Student: The target is bacterial cystathionine beta-lyase: MTLRGIRTLALRMERHSSNALALAEWLEQQPQVEKVWFPWLASHPHHQLARRQMALPGGMISLVVKGDDGYAEQVIGRLRLFTLAESLGGVESLVSQPFSMTHASIPLEQRLANGITPQLIRLSVGIEDAQDLIADWQQALRA

The starting minibinder is: GETYEEVKDRLLEAAREIFREYGASPEMQRRVYAIIDEAREEMPNADADDYIWLLTMIYSILHQ

A model of the two together, with the target as the first chain:
Amino acid sequence: MTLRGIRTLALRMERHSSNALALAEWLEQQPQVEKVWFPWLASHPHHQLARRQMALPGGMISLVVKGDDGYAEQVIGRLRLFTLAESLGGVESLVSQPFSMTHASIPLEQRLANGITPQLIRLSVGIEDAQDLIADWQQALRA
Amino acid sequence: GETYEEVKDRLLEAAREIFREYGASPEMQRRVYAIIDEAREEMPNADADDYIWLLTMIYSILHQ
């Protein structure tokens, strides 16, 4: 990693972080969303721990949508800027449903005890325009 | 709720899987362990909300 590459990586991480914060704050206000987790969200009782330990919060968001078991899958299917994947994202945005994907092999009782329900969605927020990311979620939640 | 030590055991198991899957550097691993250690002092009791929140931070560190 060259000095120029280090500066570029830092700028991208700043963009991931600002996009994710904006999206997380917006998602918290949506009637279809039950709960949002993002390291720097002030609504979490222990958010100052993340503030002390992380120079930037990164692009990872977890959220729970309201509704029946199928609603989360419908929302994920409507997203246009987020690609369904289990990996950590680069410049593009990714979405996963841990219940049926990364945690599918874990016993159901253990998944539920840890909050891994069908309504849980994980986001890796990319460096797209923040208003486009929000608009994508707005249409996905309303359809 | 659970004690934090019970949640910590599951977090460490998850973190080791994530470190292997995504190739976490020693520096990233130390950052994760430091957060887990400090969280014990901040949340001596924990629940599913705390588990998801801490797991989200682990993924965020590795995203960097």
């Amino acid at each position: 990693m060259t000095l120029r590459g280090i500066r570029t990586l830092a700028l991208r991480m700043e963009r991931h972080s600002s996009n994710a914060l904006a999206l997380a704050e917006w998602l918290e206000q949506q009637p279809q969303v039950e709960k949002v987790w993002f390291p720097w969200l002030a609504s979490h009782p222990h958010h100052q721990l993340a503030r002390r330990q992380m120079a930037l919060p990164g692009g990872m968001i977890s959220l729970v949508v309201k509704g029946d078991d199928g609603y989360a899958e419908q929302v994920i299917g409507r997203l246009r800027l987020f690609t369904l994947a289990e990996s950590l994202g680069g410049v593009e945005s990714l979405v996963s449903q841990p219940f049926s994907m990364t945690h599918a092999s874990i016993p159901l009782e253990q998944r539920l005890a840890n909050g891994i329900t069908p309504q849980l969605i994980r986001l890796s927020v990319g460096i797209e325009d923040a208003q486009d990311l929000i608009a994508d979620w707005q249409q996905a939640l309303r359809a | 709720g659970e004690t934090y030590e019970e949640v910590k055991d599951r977090l460490l198991e998850a973190a080791r899987e994530i470190f292997r899957e995504y190739g976490a550097s020693p520096e990233m691993q130390r950052r994760v362990y430091a957060i887990i250690d400090e969280a014990r002092e901040e949340m001596p009791n924990a629940d599913a909300d705390d588990y998801i929140w801490l797991l989200t931070m682990i993924y965020s560190i590795l995203h960097q």

Where do they meet?

Tutor: The binder's third helix lies across target Trp37, Pro39 and Met60. Its second helix faces target Leu49, Arg52 and Gln53, and its first reaches target Leu88 and Asn114. All structures and binding changes here are computed predictions, not measurements. Each variant makes replacements in the parent, the best binder so far.

Student: Binder Asp49 pairs with target Lys35 and hydrogen-bonds to Trp37. What is expected from aspartate 49 to glutamate, plus aspartate 50 to glutamate, leucine 55 to alanine and isoleucine 61 to glutamate at the interface's fringe?

Tutor: Probably greatly diminished binding. No reliable pose emerges. Glutamate's extra length may disturb the fit at 49, but the replacements cannot be separated.

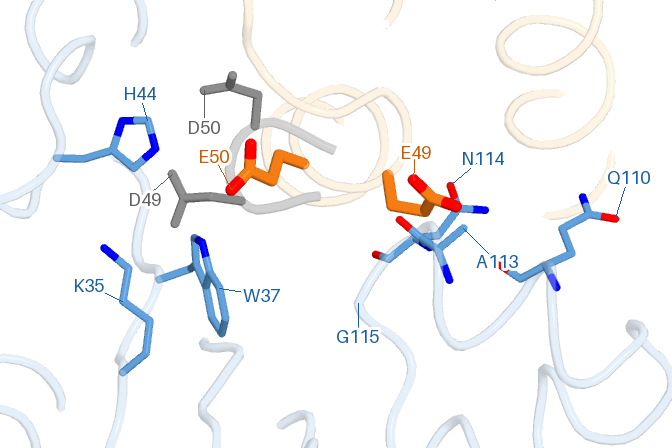
Aspartates 49 and 50 to glutamate, overlaid on the parent's pose near target Lys35, Trp37 and His44, with old side chains gray, new ones orange and target residues blue. These views use one predicted model apiece and draw its polar contacts as dashes; some don't hold up in repeat predictions, and the text doesn't count them.

Student: Binder Glu38 pairs with target Arg52, while binder Ile52 and Trp53 rest against target Trp37. Do glutamate 38 to arginine, isoleucine 52 to alanine and tryptophan 53 to arginine help or harm?

Tutor: They harm predicted binding badly, leaving no dependable placement. Charge repulsion and lost hydrophobic packing are both plausible causes.

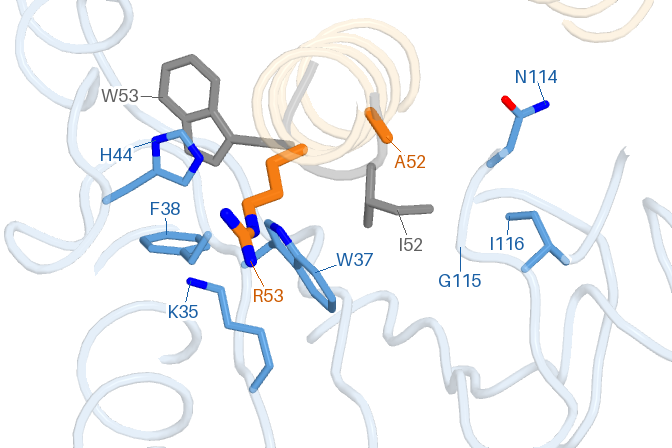
Tryptophan 53 to arginine and isoleucine 52 to alanine, overlaid near target Trp37 and His44.

Student: Binder Arg10 hydrogen-bonds to target Asn114, and binder Ser60 to target Pro57's backbone. Are arginine 10 to threonine, glutamate 38 to serine, tryptophan 53 to serine and serine 60 to tyrosine predicted to strengthen or weaken binding?

Tutor: Predicted to weaken it greatly, with no clear docking. Serine probably cannot fill the space that tryptophan leaves.

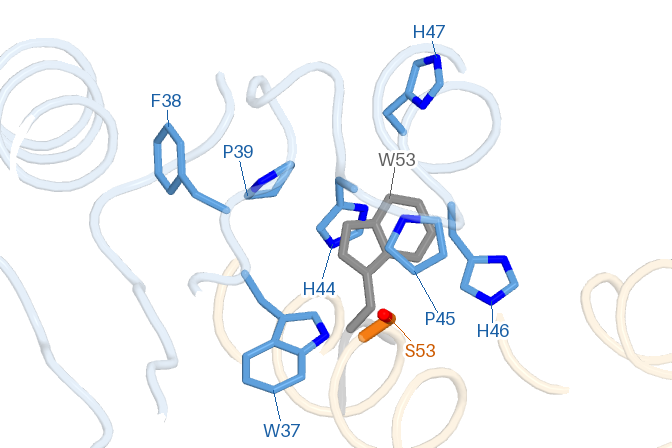
Tryptophan 53 to serine beside target Trp37, His44 and His46.

Student: Binder Tyr59 lies against target Met60, Leu88 and Arg122. What should I expect from tyrosine 59 to phenylalanine, arginine 10 to tryptophan, aspartate 49 to glutamate and isoleucine 61 to leucine?

Tutor: Probably much weaker binding. Packing persists, and binder Leu61 meets target Met54, but side-chain hydrogen bonds to target Asn114 and Trp37 disappear. Their loss may outweigh a new one from binder Arg31 to target Gln53.

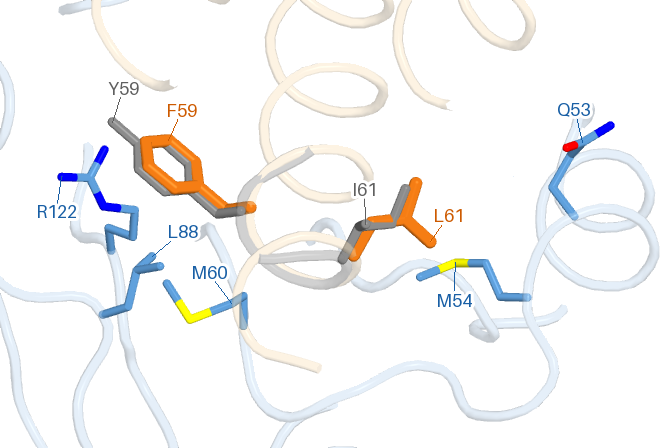
Tyrosine 59 to phenylalanine and isoleucine 61 to leucine near target Met54, Met60 and Arg122.

Student: Binder Ala48 and Tyr51 both touch target Asn114. Do alanine 48 to leucine, tyrosine 51 to threonine, arginine 10 to tyrosine and isoleucine 52 to glycine help or harm?

Tutor: They harm modelled binding severely, and the pose becomes uncertain. Glycine removes a packing side chain and may also loosen the helix.

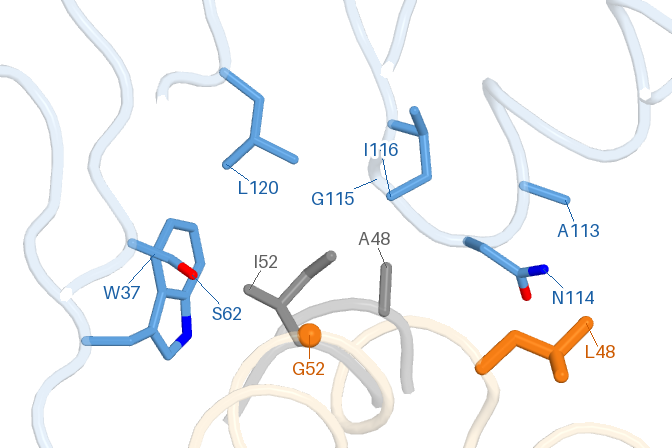
Isoleucine 52 to glycine and alanine 48 to leucine, overlaid near target Trp37, Asn114 and Leu120.

Student: Binder Tyr22, Ile35 and Glu42 contact target Glu86, Gln53 and Arg52, respectively. Would tyrosine 22 to phenylalanine, isoleucine 35 to arginine and glutamate 42 to leucine strengthen or weaken binding?

Tutor: They are predicted to weaken it sharply, without a credible complex. Removing a hydrogen-bonding hydroxyl and an acid, while adding positive charge near target Arg52, could explain that.

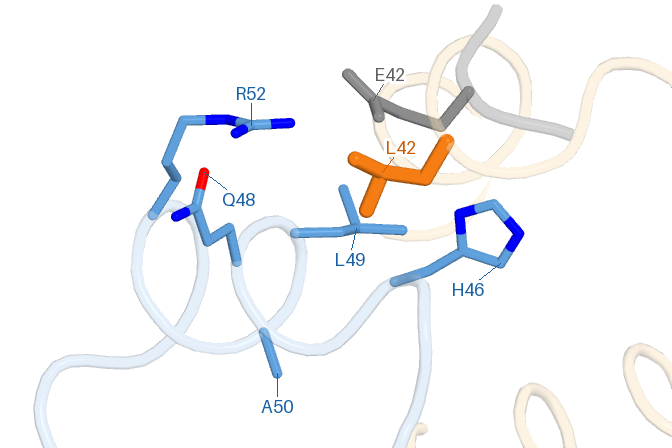
Glutamate 42 to leucine, overlaid near target Leu49 and Arg52.

Student: Binder Arg31 grazes target Gln53, and the acids at 38 and 42 share target Arg52. What is expected from arginine 31 to lysine, glutamate 38 to tyrosine and glutamate 42 to arginine?

Tutor: Probably greatly diminished binding. Binder Tyr38 and Arg42 touch target Leu49, but both salt bridges vanish, suggesting that packing cannot substitute for complementary charge here.

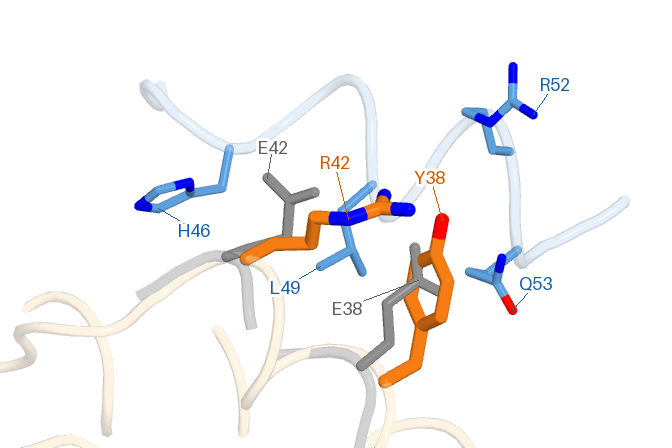
Glutamate 38 to tyrosine and glutamate 42 to arginine beside target Leu49 and Arg52.

Student: Binder Thr56 hydrogen-bonds to target Ser62, and binder Met57 touches target Pro39, Ala50 and Met54. Do threonine 56 to valine, methionine 57 to leucine and tyrosine 51 to leucine help or harm?

Tutor: They do large predicted harm. Valine lacks the bonding hydroxyl, binder Leu57 misses target Met54, and binder Ile52 loses target Leu120. Similar size apparently cannot replace threonine's polarity or methionine's reach.

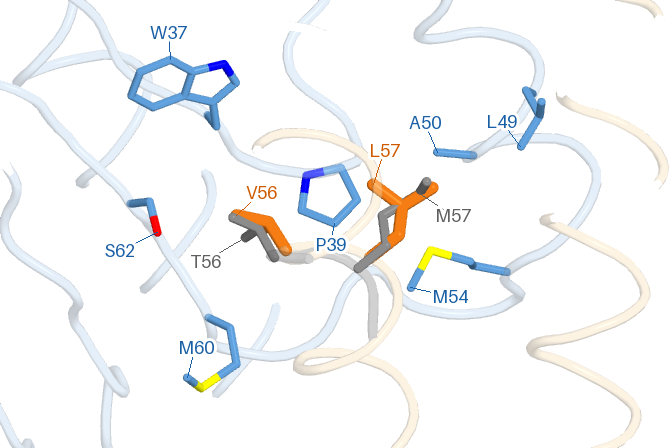
Threonine 56 to valine and methionine 57 to leucine near target Pro39, Met54 and Ser62.

Student: Binder Met43, in a loop, leans on target His46. Would methionine 43 to leucine, glutamate 42 to serine, threonine 56 to alanine and tyrosine 59 to phenylalanine strengthen or weaken binding?

Tutor: Predicted binding is far weaker, with no trustworthy pose. Removing polar partners of target Arg52 and Ser62 may contribute.

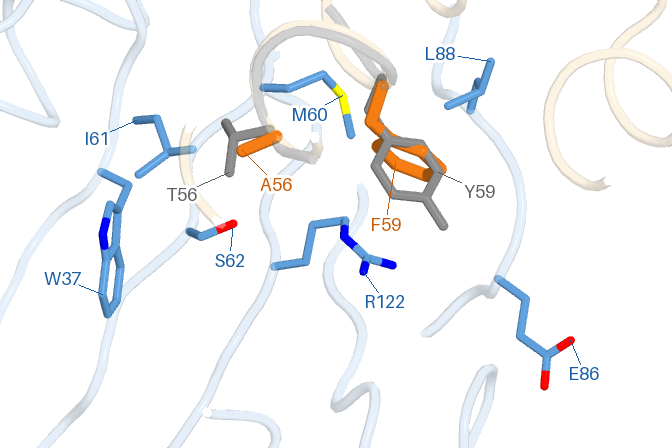
Tyrosine 59 to phenylalanine and threonine 56 to alanine, overlaid near target Ser62 and Arg122.

Student: Binder Ala34 and Ile61 only brush target Gln53 and Met54, respectively. What is expected from alanine 34 to glycine, isoleucine 61 to proline, arginine 10 to isoleucine and alanine 48 to serine?

Tutor: Probably much poorer binding. The binder shifts, losing hydrogen bonds to target Asn114 and Glu86. Glycine and proline both tend to destabilize helices, which may underlie the movement.

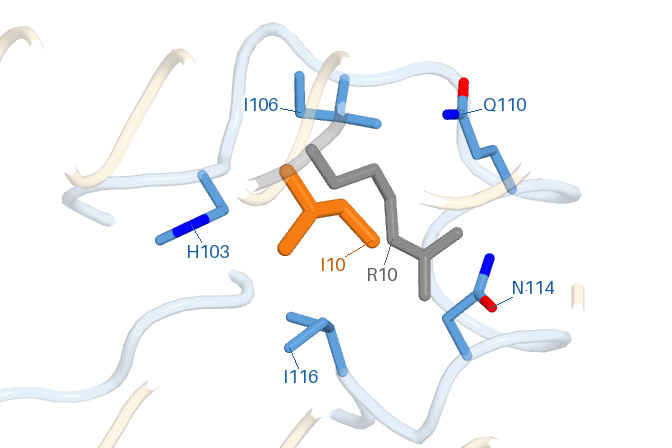
Arginine 10 to isoleucine near target His103 and Asn114, with the parent laid onto the new pose.

Student: The binder's terminal Gln64 touches target Met13 and hydrogen-bonds to target Leu56's backbone. Do glutamine 64 to tyrosine, arginine 10 to threonine, tryptophan 53 to isoleucine and serine 60 to tyrosine help or harm?

Tutor: They harm predicted binding greatly, and no convincing arrangement emerges. Losing the ring at 53 or crowding position 60 could be responsible.

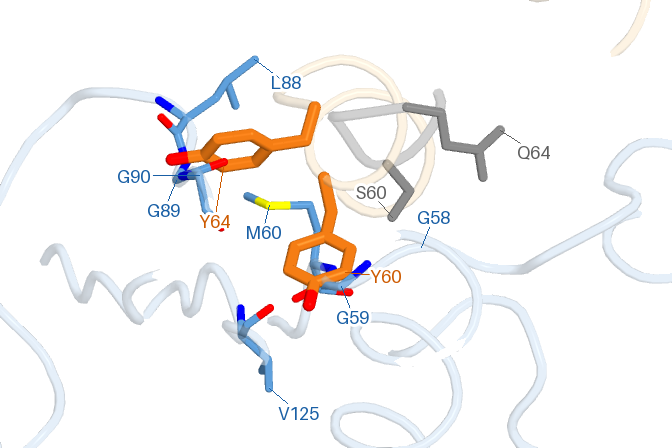
Glutamine 64 and serine 60 to tyrosine, overlaid near target Met60 and Leu88.

Student: Binder Trp53 sits among target Trp37, His44 and His46, while binder His63 hydrogen-bonds to target Gly89's backbone. Would tryptophan 53 to phenylalanine, serine 60 to alanine and histidine 63 to serine strengthen or weaken binding?

Tutor: They are predicted to strengthen it, so this becomes the parent. Binder Phe53 keeps those three neighbours and gains target Pro39, while binder Ala60 still touches target Met60. Two hydrogen bonds to the target's backbone go, so the smaller side chains may simply fit better together.

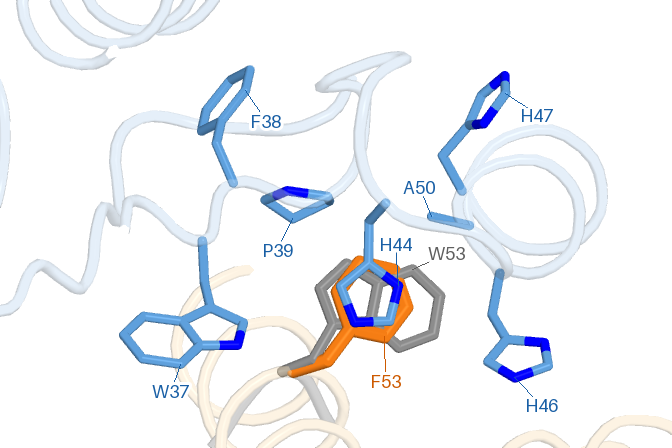
Tryptophan 53 to phenylalanine among target Trp37, Pro39, His44 and His46.

Student: The binder's acids still pair with target Arg52, and binder Ala48 touches target Asn114. What is expected from glutamate 38 to aspartate, glutamate 42 to aspartate and alanine 48 to serine?

Tutor: Probably unchanged binding, so the parent stays. Both salt bridges survive, and binder Asp50 gains a hydrogen bond to target His46. Charge seems to matter more than length here.

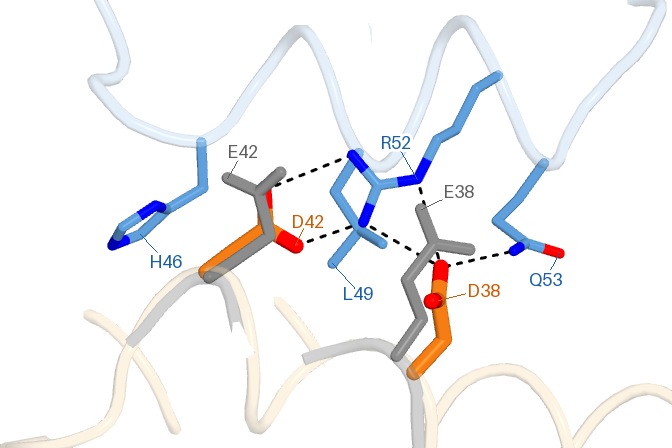
Glutamates 38 and 42 to aspartate beside target Arg52 and Gln53.

Student: Binder Ile52 contacts target Trp37 and Gly115, and binder Leu62 skims target Leu88. Do isoleucine 52 to tyrosine, leucine 62 to aspartate and glutamate 38 to isoleucine help or harm?

Tutor: They harm computed binding severely. Binder Tyr52 hydrogen-bonds to the backbone of target Asn114 and Gly115, but binder Arg10 and Ala48 lose that loop, perhaps displaced by the ring. The salt bridge from 38 also goes.

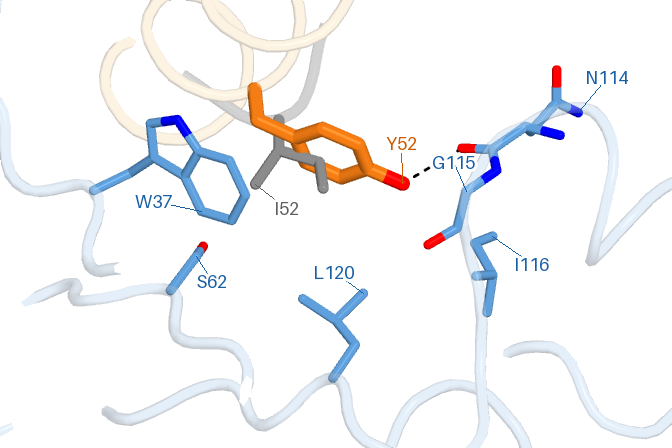
Isoleucine 52 to tyrosine near target Trp37, Asn114 and Gly115.

Student: Binder Ala14 and Ile18 make no lasting target contact, while binder Ile35 touches target Gln53. Would alanine 14 to glutamate, isoleucine 18 to leucine, isoleucine 35 to valine and glutamate 38 to aspartate strengthen or weaken binding?

Tutor: They are predicted to strengthen it, and all four carry forward. Binder Val35 and Asp38 keep their main partners, and binder Glu14 gains a hydrogen bond to target His103. That added contact is a plausible cause, though no variant isolates it.

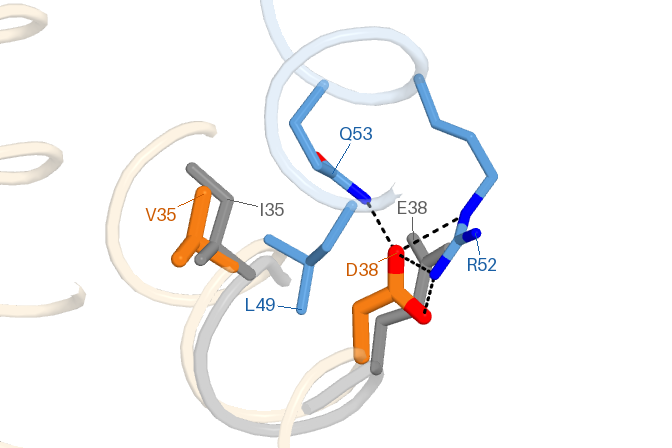
Glutamate 38 to aspartate and isoleucine 35 to valine beside target Arg52 and Gln53.

Student: Binder Ala39 grazes target Leu49, binder Tyr51 touches target Asn114, and binder Phe53 meets target Trp37 and Pro39. What is expected from alanine 39 to valine, tyrosine 51 to threonine and phenylalanine 53 to glutamine?

Tutor: Probably greatly diminished binding. Binder Gln53 loses both those contacts, and binder Asp49 loses its side-chain hydrogen bonds. The ring may therefore support its neighbours as well as filling space.

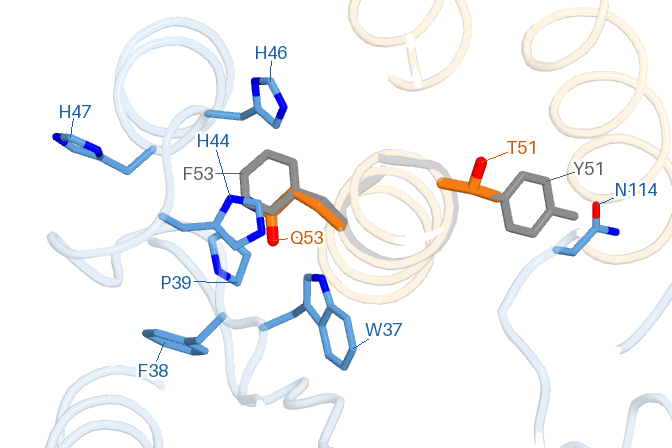
Phenylalanine 53 to glutamine and tyrosine 51 to threonine near target Trp37, Pro39 and Asn114.

Student: Binder Tyr22, Asp49 and Tyr59 make polar contacts with target Glu86, Lys35 and Arg122, respectively. Do tyrosine 22 to methionine, valine 35 to leucine, aspartate 49 to phenylalanine and tyrosine 59 to glutamine help or harm?

Tutor: They harm predicted binding. All four new side chains pack against the target, but those polar links disappear, which likely explains the decline.

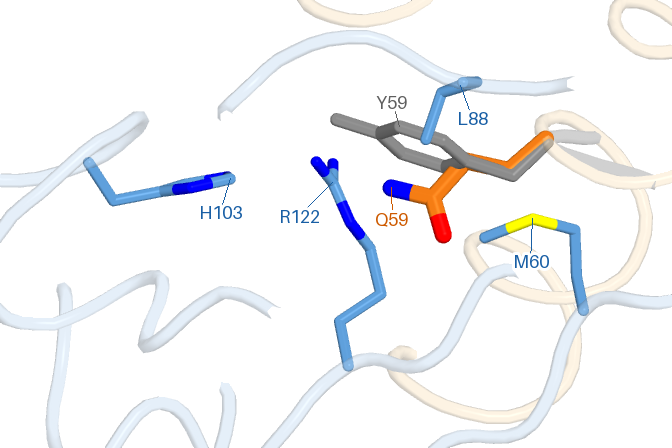
Tyrosine 59 to glutamine beside target Met60, Leu88 and Arg122.

Student: Binder Met57 nestles among target Pro39, Leu49, Ala50 and Met54. Would methionine 57 to alanine, phenylalanine 53 to valine, alanine 39 to glutamate and glutamate 42 to aspartate strengthen or weaken binding?

Tutor: They are predicted to weaken it greatly. Binder Ala57 and Asp42 lose steady contact, and binder Asp49 no longer hydrogen-bonds to target Trp37. Shrinking two central hydrophobic side chains probably unsettles the surrounding interface.

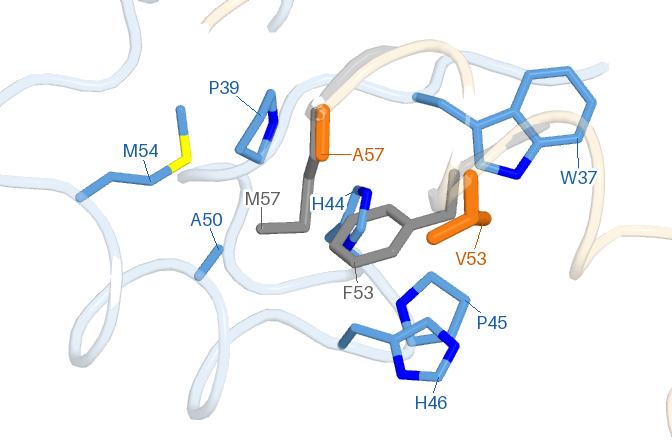
Phenylalanine 53 to valine and methionine 57 to alanine near target Trp37, Pro39 and Met54.

Student: Binder Thr3 and Met28 have no regular target partners, while binder Glu42 contacts target His46, Leu49 and Arg52. What is expected from threonine 3 to proline, methionine 28 to glutamine, glutamate 42 to aspartate and alanine 48 to serine?

Tutor: Probably improved binding, and all four are kept. Binder Asp42 retains only the salt bridge, and binder Ser48 touches target Asn114 as alanine does. The contacts do not explain the gain.

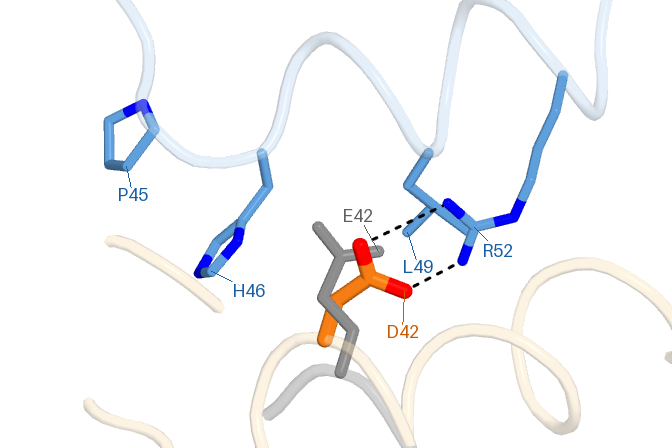
Glutamate 42 to aspartate beside target His46, Leu49 and Arg52.

Student: Which design is best overall?

Tutor: That last variant, with predicted binding far better than the starting design's: GEPYEEVKDRLLEEARELFREYGASPEQQRRVYAVIDDAREDMPNADSDDYIFLLTMIYAILSQ

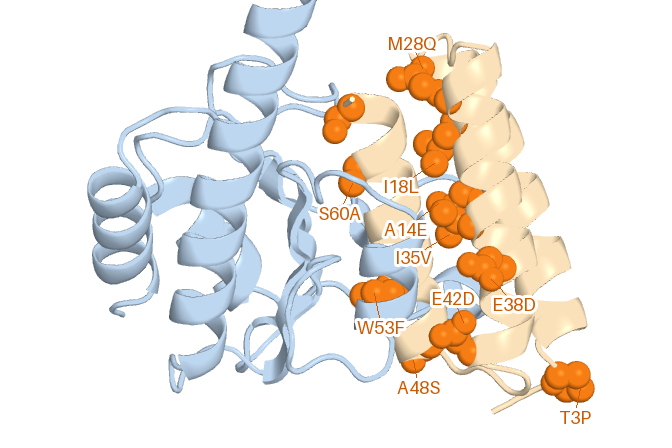
The final complex, with the target pale blue, the binder pale orange and side chains that differ from the start as orange spheres.

Student: What does this target want from a binder?

Tutor: The replacements come in groups, so preferences at single positions are inferences. On the binder's third helix, the predictions favor isoleucine at 52 and an aromatic ring at 53 against target Trp37, methionine at 57 reaching target Met54, and a small residue at 60. Around that core, they favor binder Asp49, Thr56 and Tyr59 as polar partners for target Lys35, Ser62 and Arg122.

On the second helix, they favor acids at 38 and 42 facing target Arg52. On the first, they favor binder Arg10, Glu14 and Tyr22 hydrogen-bonding to target Asn114, His103 and the Glu86 backbone.

They disfavor hollowing out the core, tyrosine at 52 or 60, positive charge near target Arg52, glycine or proline within the helices, and trading those polar partnerships for packing alone.